The target is the bacterial small ribosomal subunit protein bS6.

Target sequence: MRRYEVMLILPAEADESVIGQAVERITKVVAEGGGAVGNIDRWGRKRLAFEIAKQNEGYYVVVDFAAEPTVITELERTLHLADEVLRFKVVVKGAAA

Starting nanobody, numbered sequentially along the chain: EVQLVESGGGVVQPGGSLRLSCAASGFTESIGEMYWYRQAAGIERELIASITLYGFAYYVDSVKGRFTISRDNSENTMYLQMNSLRAEDTGLYYCASDEATALTFDPEDFYWGQGTLVTVSS

Structure prediction before any mutation:
């Protein structure tokens, strides 16, 4: 079991329903793989470093979770298919940094 | 010291193919997401494809179906197979990457290669 963070970029105008839906996708995949979601940190609206889907801003959410490394492939596949997720990045949390 | 070295650029006719490579070295931790950017003359550098540590690939619409990104984590090397090349694909192609712990999409936080030139001429 390893600790991870996933950073999501959602549409800048995402409301609580959209944010909740995206977080639920993560929670479901992680739980099905025997892991657990931890802290959910809403970074809010931020300017994008480059244009995504013709937008210059996005709503950032960072979700901490614990999972087996094999779960990450399924998580990435699920988030890639999610219409409300513009971009995502999974990182290893709490390593030497 | 972290280094990214691109290779495989050259001159090719429209409809042709090239395969670019990016060899990474000097990382103290695992390499994270890897990126291909390109820069045409007079234009800002643009992301064209990326591949996650776990192998999930992203492409911009202009290259979908023509380019394939891949990586070999045991060799710390990323590849870009470019097929059906067009004049519009001419430019300087850059490899970029971050560390597996880096929670960012900001290009200022990436490591960058020097670029390899691709010229598609009729």
């Amino acid at each position: 079991m390893r600790r991870y963070e996933v950073m999501l970029i959602l549409p800048a105008e995402a409301d609580e329903s959209v944010i909740g839906q995206a977080v639920e996708r993560i929670t479901k995949v992680v739980a099905e793989g025997g892991g657990a979601v931890g802290n959910i940190d809403r970074w809010g609206r931020k300017r994008l470093a480059f244009e995504i889907a013709k937008q210059n801003e996005g709503y950032y959410v960072v979700v901490d979770f614990a999972a087996e490394p094999t779960v990450i492939t399924e998580l990435e596949r699920t988030l890639h298919l999610a219409d409300e997720v513009l971009r995502f990045k999974v990182v290893v949390k709490g390593a030497a940094a | 010291e972290v280094q990214l070295v691109e290779s495989g650029g050259g001159v090719v006719q429209p409809g042709g193919s090239l395969r670019l490579s990016c060899a990474a070295s000097g990382f103290t931790e695992s390499i994270g997401e890897m990126y291909w950017y390109r820069q045409a003359a007079g234009i800002e550098r643009e992301l064209i494809a990326s591949i996650t540590l776990y192998g999930f690939a992203y492409y911009v619409d202009s290259v979908k179906g023509r380019f394939t990104i891949s990586r070999d984590n045991s060799e710390n090397t990323m590849y870009l197979q470019m097929n059906s090349l067009r004049a519009e694909d001419t430019g300087l192609y850059y490899c970029a990457s971050d560390e597996a712990t880096a929670l960012t999409f900001d290009p200022e936080d990436f490591y960058w290669g020097q670029g390899t030139l691709v010229t598609v001429s009729s």

All structures and binding effects here are computed rather than measured, so they may be mistaken.

## Round 1: Position 58

The first change is tyrosine 58 to leucine, in the binder's CDR2 loop, where the tyrosine has no steady contact with the target. Next to the starting design, the variant is predicted to bind about equally well.

Leu58 rests against the target's His80, while the binder's Tyr35 loses a hydrogen bond to target Lys89. Gain and loss may cancel, and the starting design remains the running best.

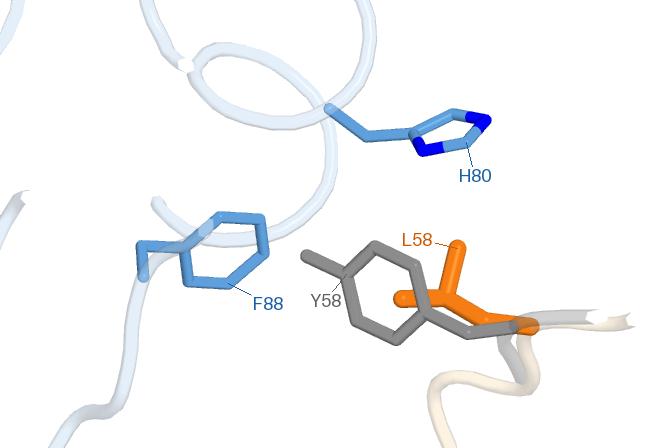
Tyrosine 58 to leucine near target His80 and Phe88, with the old side chain gray, the new one orange and target residues blue. Only one of the repeated predictions is pictured each time, with dashes for its possible hydrogen bonds; a bond that most other predictions lack is treated as absent in the text.

## Round 2: Position 54

Tyrosine 54 to serine removes a CDR2 ring that lies against the target's Ile72 and Glu76. With this change, binding is expected to stay roughly flat.

Ser54 hydrogen-bonds to Glu76, which may make up for the lost packing. The change is not kept.

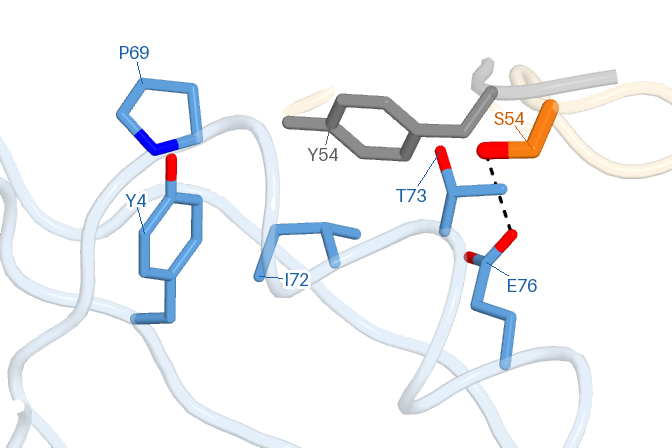
Tyrosine 54 to serine, with target Ile72, Thr73 and Glu76.

## Round 3: Position 35

Tyrosine 35 to valine replaces the CDR1 residue that hydrogen-bonds to the target's Lys89. Computationally, this binder compares unfavorably with the running best.

Val35 makes no lasting contact, probably because it is short and has no hydroxyl to offer the lysine. Tyr35 stays.

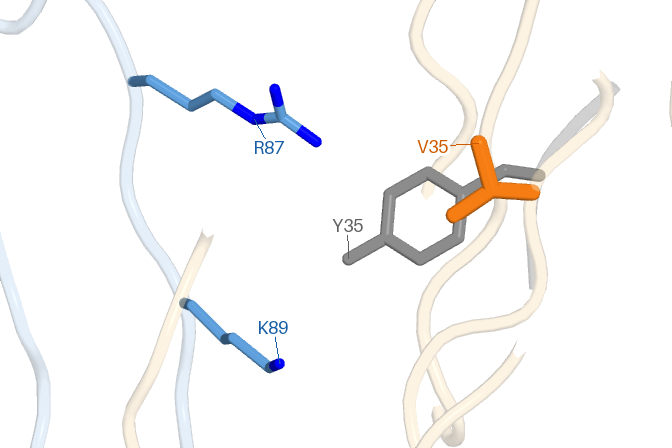
Tyrosine 35 to valine, with target Arg87 and Lys89.

## Round 4: Positions 35, 54 and 106

This round combines tyrosine 35 to glutamine, tyrosine 54 to methionine and aspartate 106 to methionine. On the target, the first residue bonds to Lys89, the second covers Ile72 and Glu76, and the third, in CDR3, grazes Ala49. Benchmarked against the running best, the variant ranks lower for predicted binding.

Met54 keeps the tyrosine's packing partners, but Gln35 and Met106 hold nothing steadily. The binder's Tyr37 and Pro107 gain contact with target Phe50. Losing Tyr35 is a plausible cause, as in round 3, though it is not isolated here.

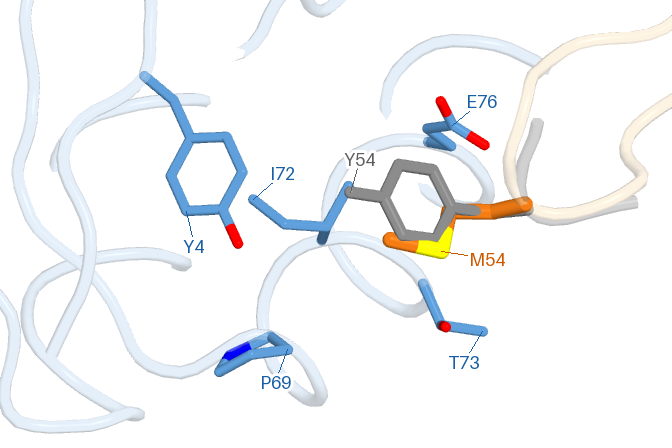
Tyrosine 54 to methionine, with target Ile72, Thr73 and Glu76.

## Round 5: Positions 52 and 105

Threonine 52 to tyrosine comes with phenylalanine 105 to isoleucine. Thr52, in CDR2, hydrogen-bonds to target Glu76, while Phe105, in CDR3, sits among target Met7, Ile9, Phe50, Arg87, Phe88 and Lys89. Next to the running best, the variant is predicted to bind worse.

Its placement on the target is uncertain, so contacts cannot explain the result. Crowding at 52 or the missing ring at 105 could be responsible, and neither change is kept.

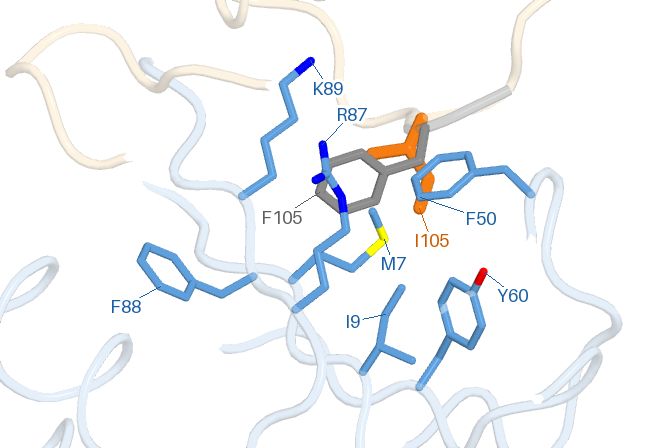
Phenylalanine 105 to isoleucine, with target Met7, Ile9, Phe50 and Arg87.

## Round 6: Position 33

Glutamate 33 to tyrosine replaces a CDR1 residue that forms a salt bridge with the target's Arg87 and leans on its Lys89. With this change, predicted binding goes up sharply.

Tyr33 packs against target Phe88 and Lys89 and hydrogen-bonds to Glu76 and the Val90 backbone. The binder's CDR2 also gains contacts with target Thr73, Glu76 and Phe88, although Tyr35 loses its bond to Lys89. A broad ring with a polar tip seems to suit this strand better than a flexible charge does. This becomes the running best.

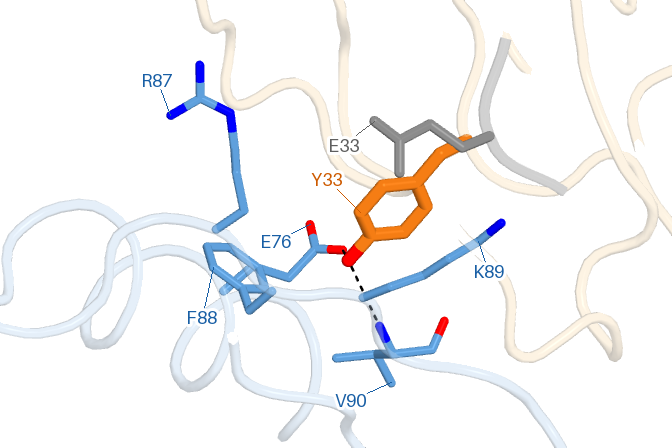
Glutamate 33 to tyrosine, with target Glu76, Arg87, Phe88, Lys89 and Val90.

## Round 7: Positions 53 and 104

Leucine 53 to threonine is paired with threonine 104 to leucine. Leu53 touches target Val90 and bonds through its backbone to Glu76, while the Thr104 backbone bonds to target Lys89. Computationally, the pair compares favorably with the running best.

Thr53 only brushes Glu76, but Leu104 settles against the target's Met7, Trp43 and Tyr60. Covering that hydrophobic patch is the likelier benefit, though neither change is tested alone. Hydrogen bonds shift too: binder Tyr33 trades its earlier partners for the target's Phe88 backbone, binder Glu99 picks up Lys89, and binder Ala100 releases Val92. Both changes carry forward.

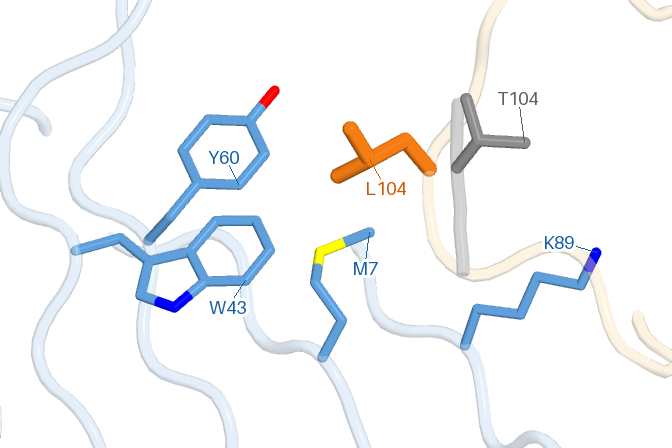
Threonine 104 to leucine, with target Met7, Trp43, Tyr60 and Lys89.

## Round 8: Positions 33, 104 and 107

The changes are tyrosine 33 to phenylalanine, leucine 104 to methionine and proline 107 to methionine. In that order, the old residues contact the target's Phe88 and Lys89, its Trp43 patch and its Ala49. Benchmarked against the running best, the variant ranks far lower for predicted binding.

No reliable bound structure emerges. The lost hydroxyl, the more flexible side chain at 104 or the loss of proline's rigidity could each matter.

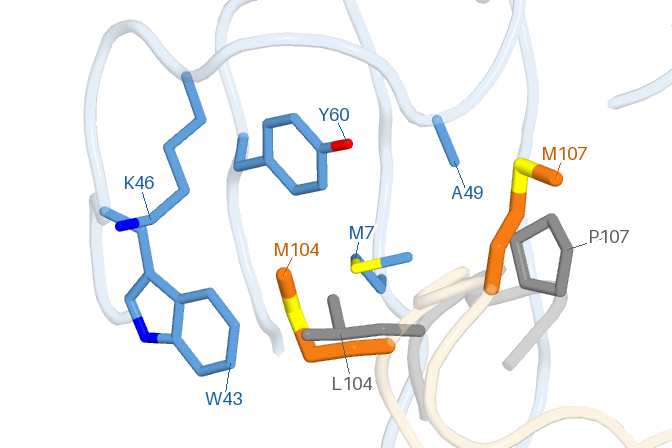
Leucine 104 and proline 107, each to methionine, with target Met7, Trp43, Ala49 and Tyr60.

## Round 9: Positions 29 and 104

Glutamate 29 to phenylalanine joins leucine 104 to valine. Glu29, in CDR1, skims target Ala95, and Leu104 covers target Met7, Trp43 and Tyr60. Next to the running best, the variant is predicted to bind far worse.

Phe29 finds target Val92, but Val104 only grazes Met7 and Lys89. Valine is probably too short to cover the patch, although Phe29 may share the blame. Both are discarded.

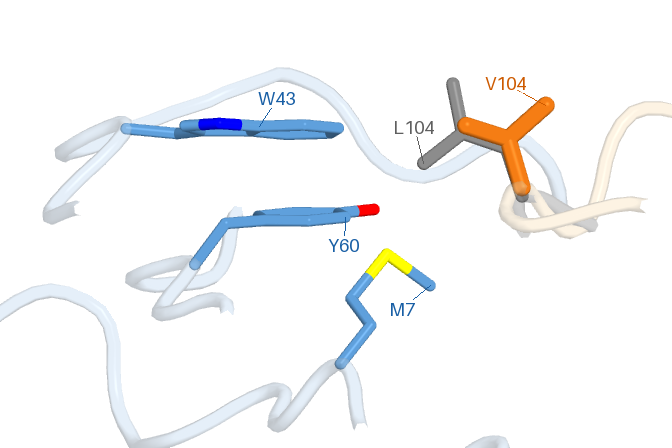
Leucine 104 to valine, with target Met7, Trp43 and Tyr60.

## Round 10: Positions 33, 54 and 58

This round takes tyrosine 33 to glutamate, tyrosine 54 to serine and tyrosine 58 to lysine. On the target, the first ring meets Phe88 and Lys89, the second Ile72, Thr73 and Glu76, and the third now His80 and Arg87. With these changes, binding is expected to drop steeply.

The modelled complex is too uncertain to interpret. Since Ser54 is tolerated in round 2, undoing round 6 is a stronger suspect, while Lys58 remains an unknown.

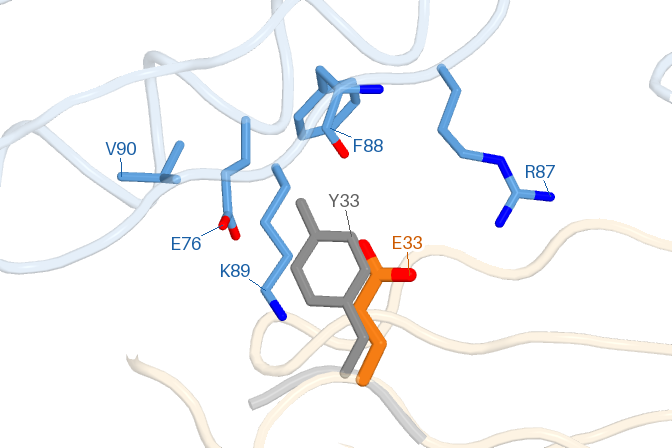
Tyrosine 33 to glutamate, with target Arg87, Phe88 and Lys89.

## Round 11: Position 54

Tyrosine 54 to glutamate puts a charge where the ring lies along the target's helix at Ile72, Thr73 and Glu76. Computationally, this binder is comparable to the running best.

Glu54 keeps those packing partners and hydrogen-bonds to Thr73, but sits near the negative Glu76. Repulsion may offset the new bond. The running best is unchanged.

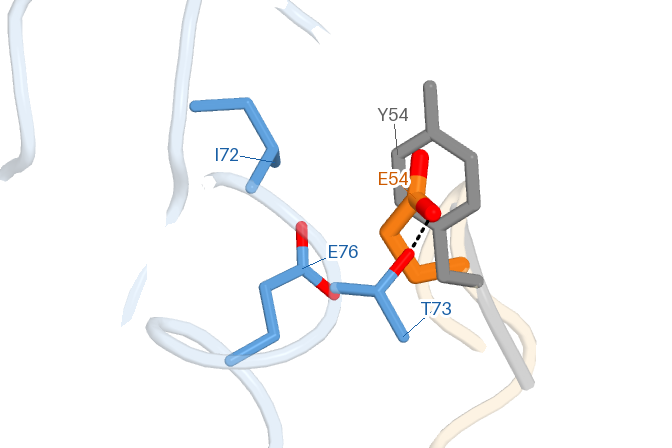
Tyrosine 54 to glutamate, with target Ile72, Thr73 and Glu76.

## Round 12: Positions 33 and 56

Tyrosine 33 to tryptophan accompanies phenylalanine 56 to isoleucine. Tyr33 lies on target Phe88 and Lys89, and Phe56 on the target helix at Glu76, Arg77 and His80. Benchmarked against the running best, the variant ranks far lower for predicted binding.

The binder cannot be placed with confidence. Tryptophan may be too bulky, or isoleucine may cover too little helix, but the effects cannot be separated.

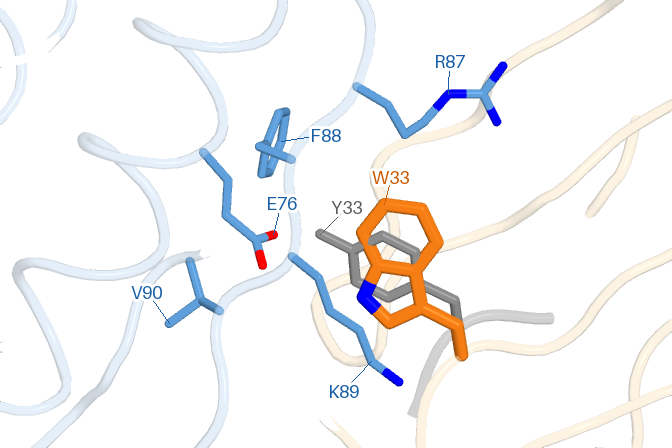
Tyrosine 33 to tryptophan, with target Phe88, Lys89 and Val90.

## Round 13: Position 99

Glutamate 99 to aspartate shortens a CDR3 residue whose backbone bonds to target Lys89. Next to the running best, the variant is predicted to bind about as well.

Asp99 hardly reaches Lys89, while binder Tyr33 and Ala100 regain bonds to the target backbone at Val90 and Val92. The trade looks even, and the change is not adopted.

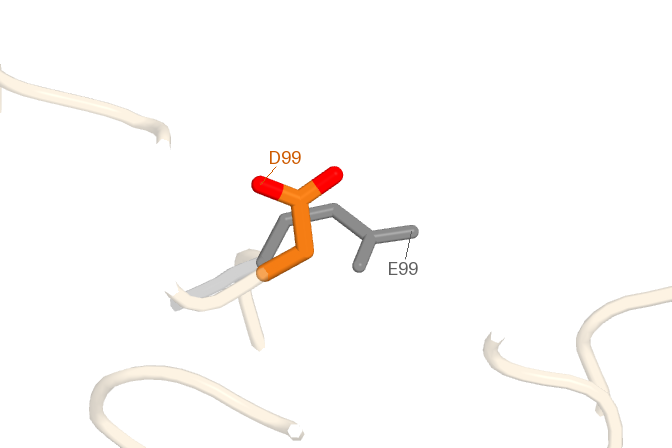
Glutamate 99 to aspartate, with no target residue close enough to draw.

## Round 14: Position 33

Tyrosine 33 to glutamine replaces the side chain that packs against target Phe88 and Lys89 and bonds to the Phe88 backbone. With this change alone, predicted binding falls sharply.

Gln33 keeps the hydrogen bond but loses the packing. That suggests the ring supplies much of tyrosine's value here, and Tyr33 stays.

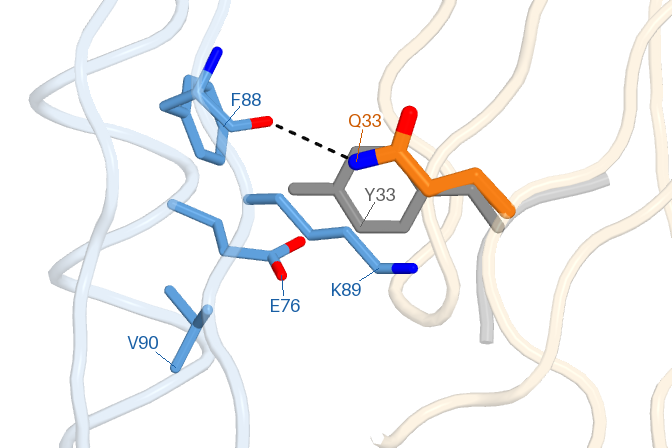
Tyrosine 33 to glutamine, with target Glu76, Phe88, Lys89 and Val90.

## Round 15: Positions 99, 101 and 105

CDR3 receives glutamate 99 to aspartate, threonine 101 to aspartate and phenylalanine 105 to leucine. Glu99 bonds to target Lys89, Thr101 brushes target Val91, Val92 and Ala95, and Phe105 nestles among target Met7, Ile9, Phe50, Arg87 and Lys89. Computationally, this binder compares very unfavorably with the running best.

Asp99 keeps its backbone bond and Asp101 skims Val91. Leu105 loses Ile9 and Phe50, and binder Tyr33 and Thr52 slip off target Phe88. The missing ring is a likely cause, in line with round 5, though the charge at 101 could contribute.

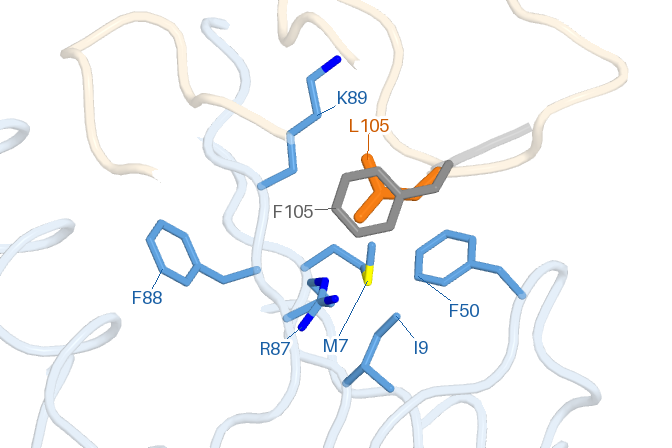
Phenylalanine 105 to leucine, with target Met7, Ile9, Phe50 and Arg87.

## Round 16: Positions 33, 54 and 104

Here the changes are tyrosine 33 to glutamate, tyrosine 54 to phenylalanine and leucine 104 to threonine. The old residues contact the target's Phe88 and Lys89, its helix and its Trp43 patch, respectively. Benchmarked against the running best, the variant ranks far lower for predicted binding.

Phe54 packs against target Tyr4, Ile72, Glu76 and Val90. Glu33 only grazes target Lys89, and Thr104 gives up the patch for a backbone bond to that lysine. The two reversions probably drive the loss.

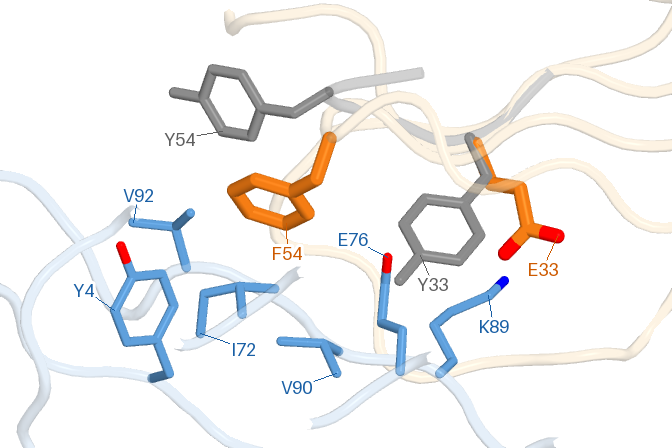
Tyrosine 54 to phenylalanine and tyrosine 33 to glutamate near target Ile72, Glu76 and Lys89, with the old binder laid onto the new pose.

## Round 17: Positions 33 and 103

Tyrosine 33 to glutamate is combined with leucine 103 to glutamine. Tyr33 rests on target Phe88 and Lys89, and Leu103 among target Glu5, Met7, Trp43, Val62 and Val91. Next to the running best, the variant is predicted to bind far worse.

There is no trustworthy structure to inspect. Losing Tyr33 could be enough, and a polar glutamine may also fit poorly in a mostly hydrophobic site.

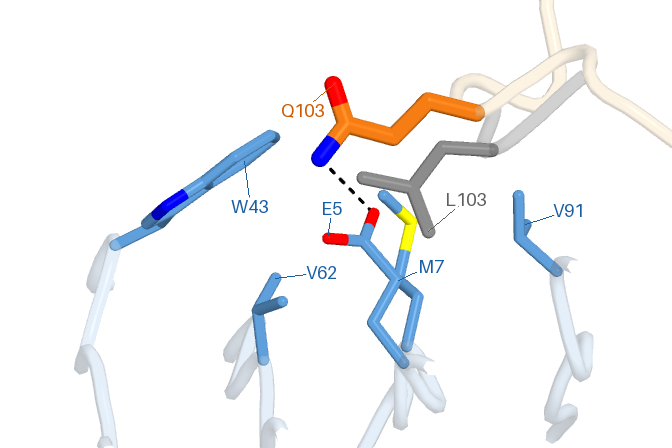
Leucine 103 to glutamine, with target Glu5, Met7, Trp43, Val62 and Val91.

## Round 18: Positions 28, 54 and 99

Threonine 28 to isoleucine comes with tyrosine 54 to glutamate and glutamate 99 to aspartate. Thr28, in CDR1, has no steady target contact, Tyr54 lies on the target helix, and Glu99 bonds to target Lys89. With these changes, binding is expected to go up.

Glu54 keeps the helix packing and bonds to target Thr73, Asp99 holds the backbone bond, and Ile28 finds no steady partner. Binder Phe56 also reaches Thr73, while Tyr33 leaves target Phe88 and bonds to the Val90 backbone. Glu54 and Asp99 are each neutral alone, so the contacts do not clearly explain the gain. All three changes are kept.

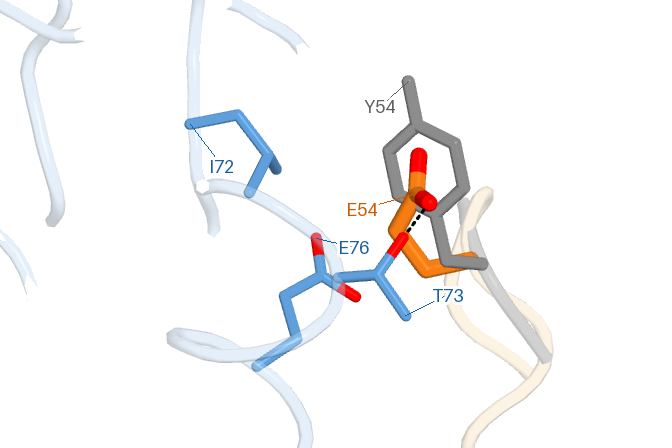
Tyrosine 54 to glutamate, beside target Ile72, Thr73 and Glu76.

## What this target wants

The round 18 design is the overall best, predicted to bind far better than the start. Its new residues are Ile28, Tyr33, Thr53, Glu54, Asp99 and Leu104.

Final sequence: EVQLVESGGGVVQPGGSLRLSCAASGFIESIGYMYWYRQAAGIERELIASITTEGFAYYVDSVKGRFTISRDNSENTMYLQMNSLRAEDTGLYYCASDDATALLFDPEDFYWGQGTLVTVSS

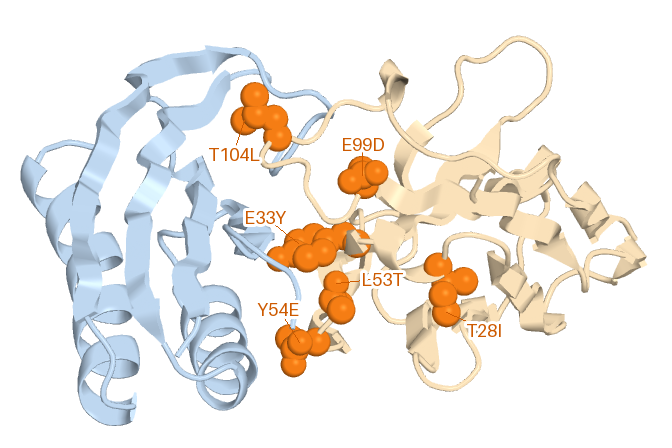
The final complex, with the target pale blue, the binder pale orange and side chains that differ from the start as orange spheres.

The predictions favor tyrosine at binder position 33, where it packs against target Lys89 and bonds to the neighboring strand backbone. Glutamate and glutamine fare far worse. So do the designs with phenylalanine or tryptophan, though these carry other changes.

They also favor a hydrophobic CDR3 over the target's sheet: Leu103 by Val62 and Val91, Leu104 on Met7, Trp43 and Tyr60, and Phe105 reaching Ile9 and Phe50. Smaller or polar replacements look best avoided, although that evidence comes from combined changes. Beside this patch, binder Asp98 forms a salt bridge with target Lys89.

Along the target helix, the favored design keeps a small hydrogen-bonding Thr52 and an aromatic Phe56, while binder position 54 tolerates tyrosine, serine or glutamate. Tyr35 looks worth keeping too. Above all, the predictions favor preserving packing on the target's sheet, where a hydrogen bond alone appears to be a poor substitute.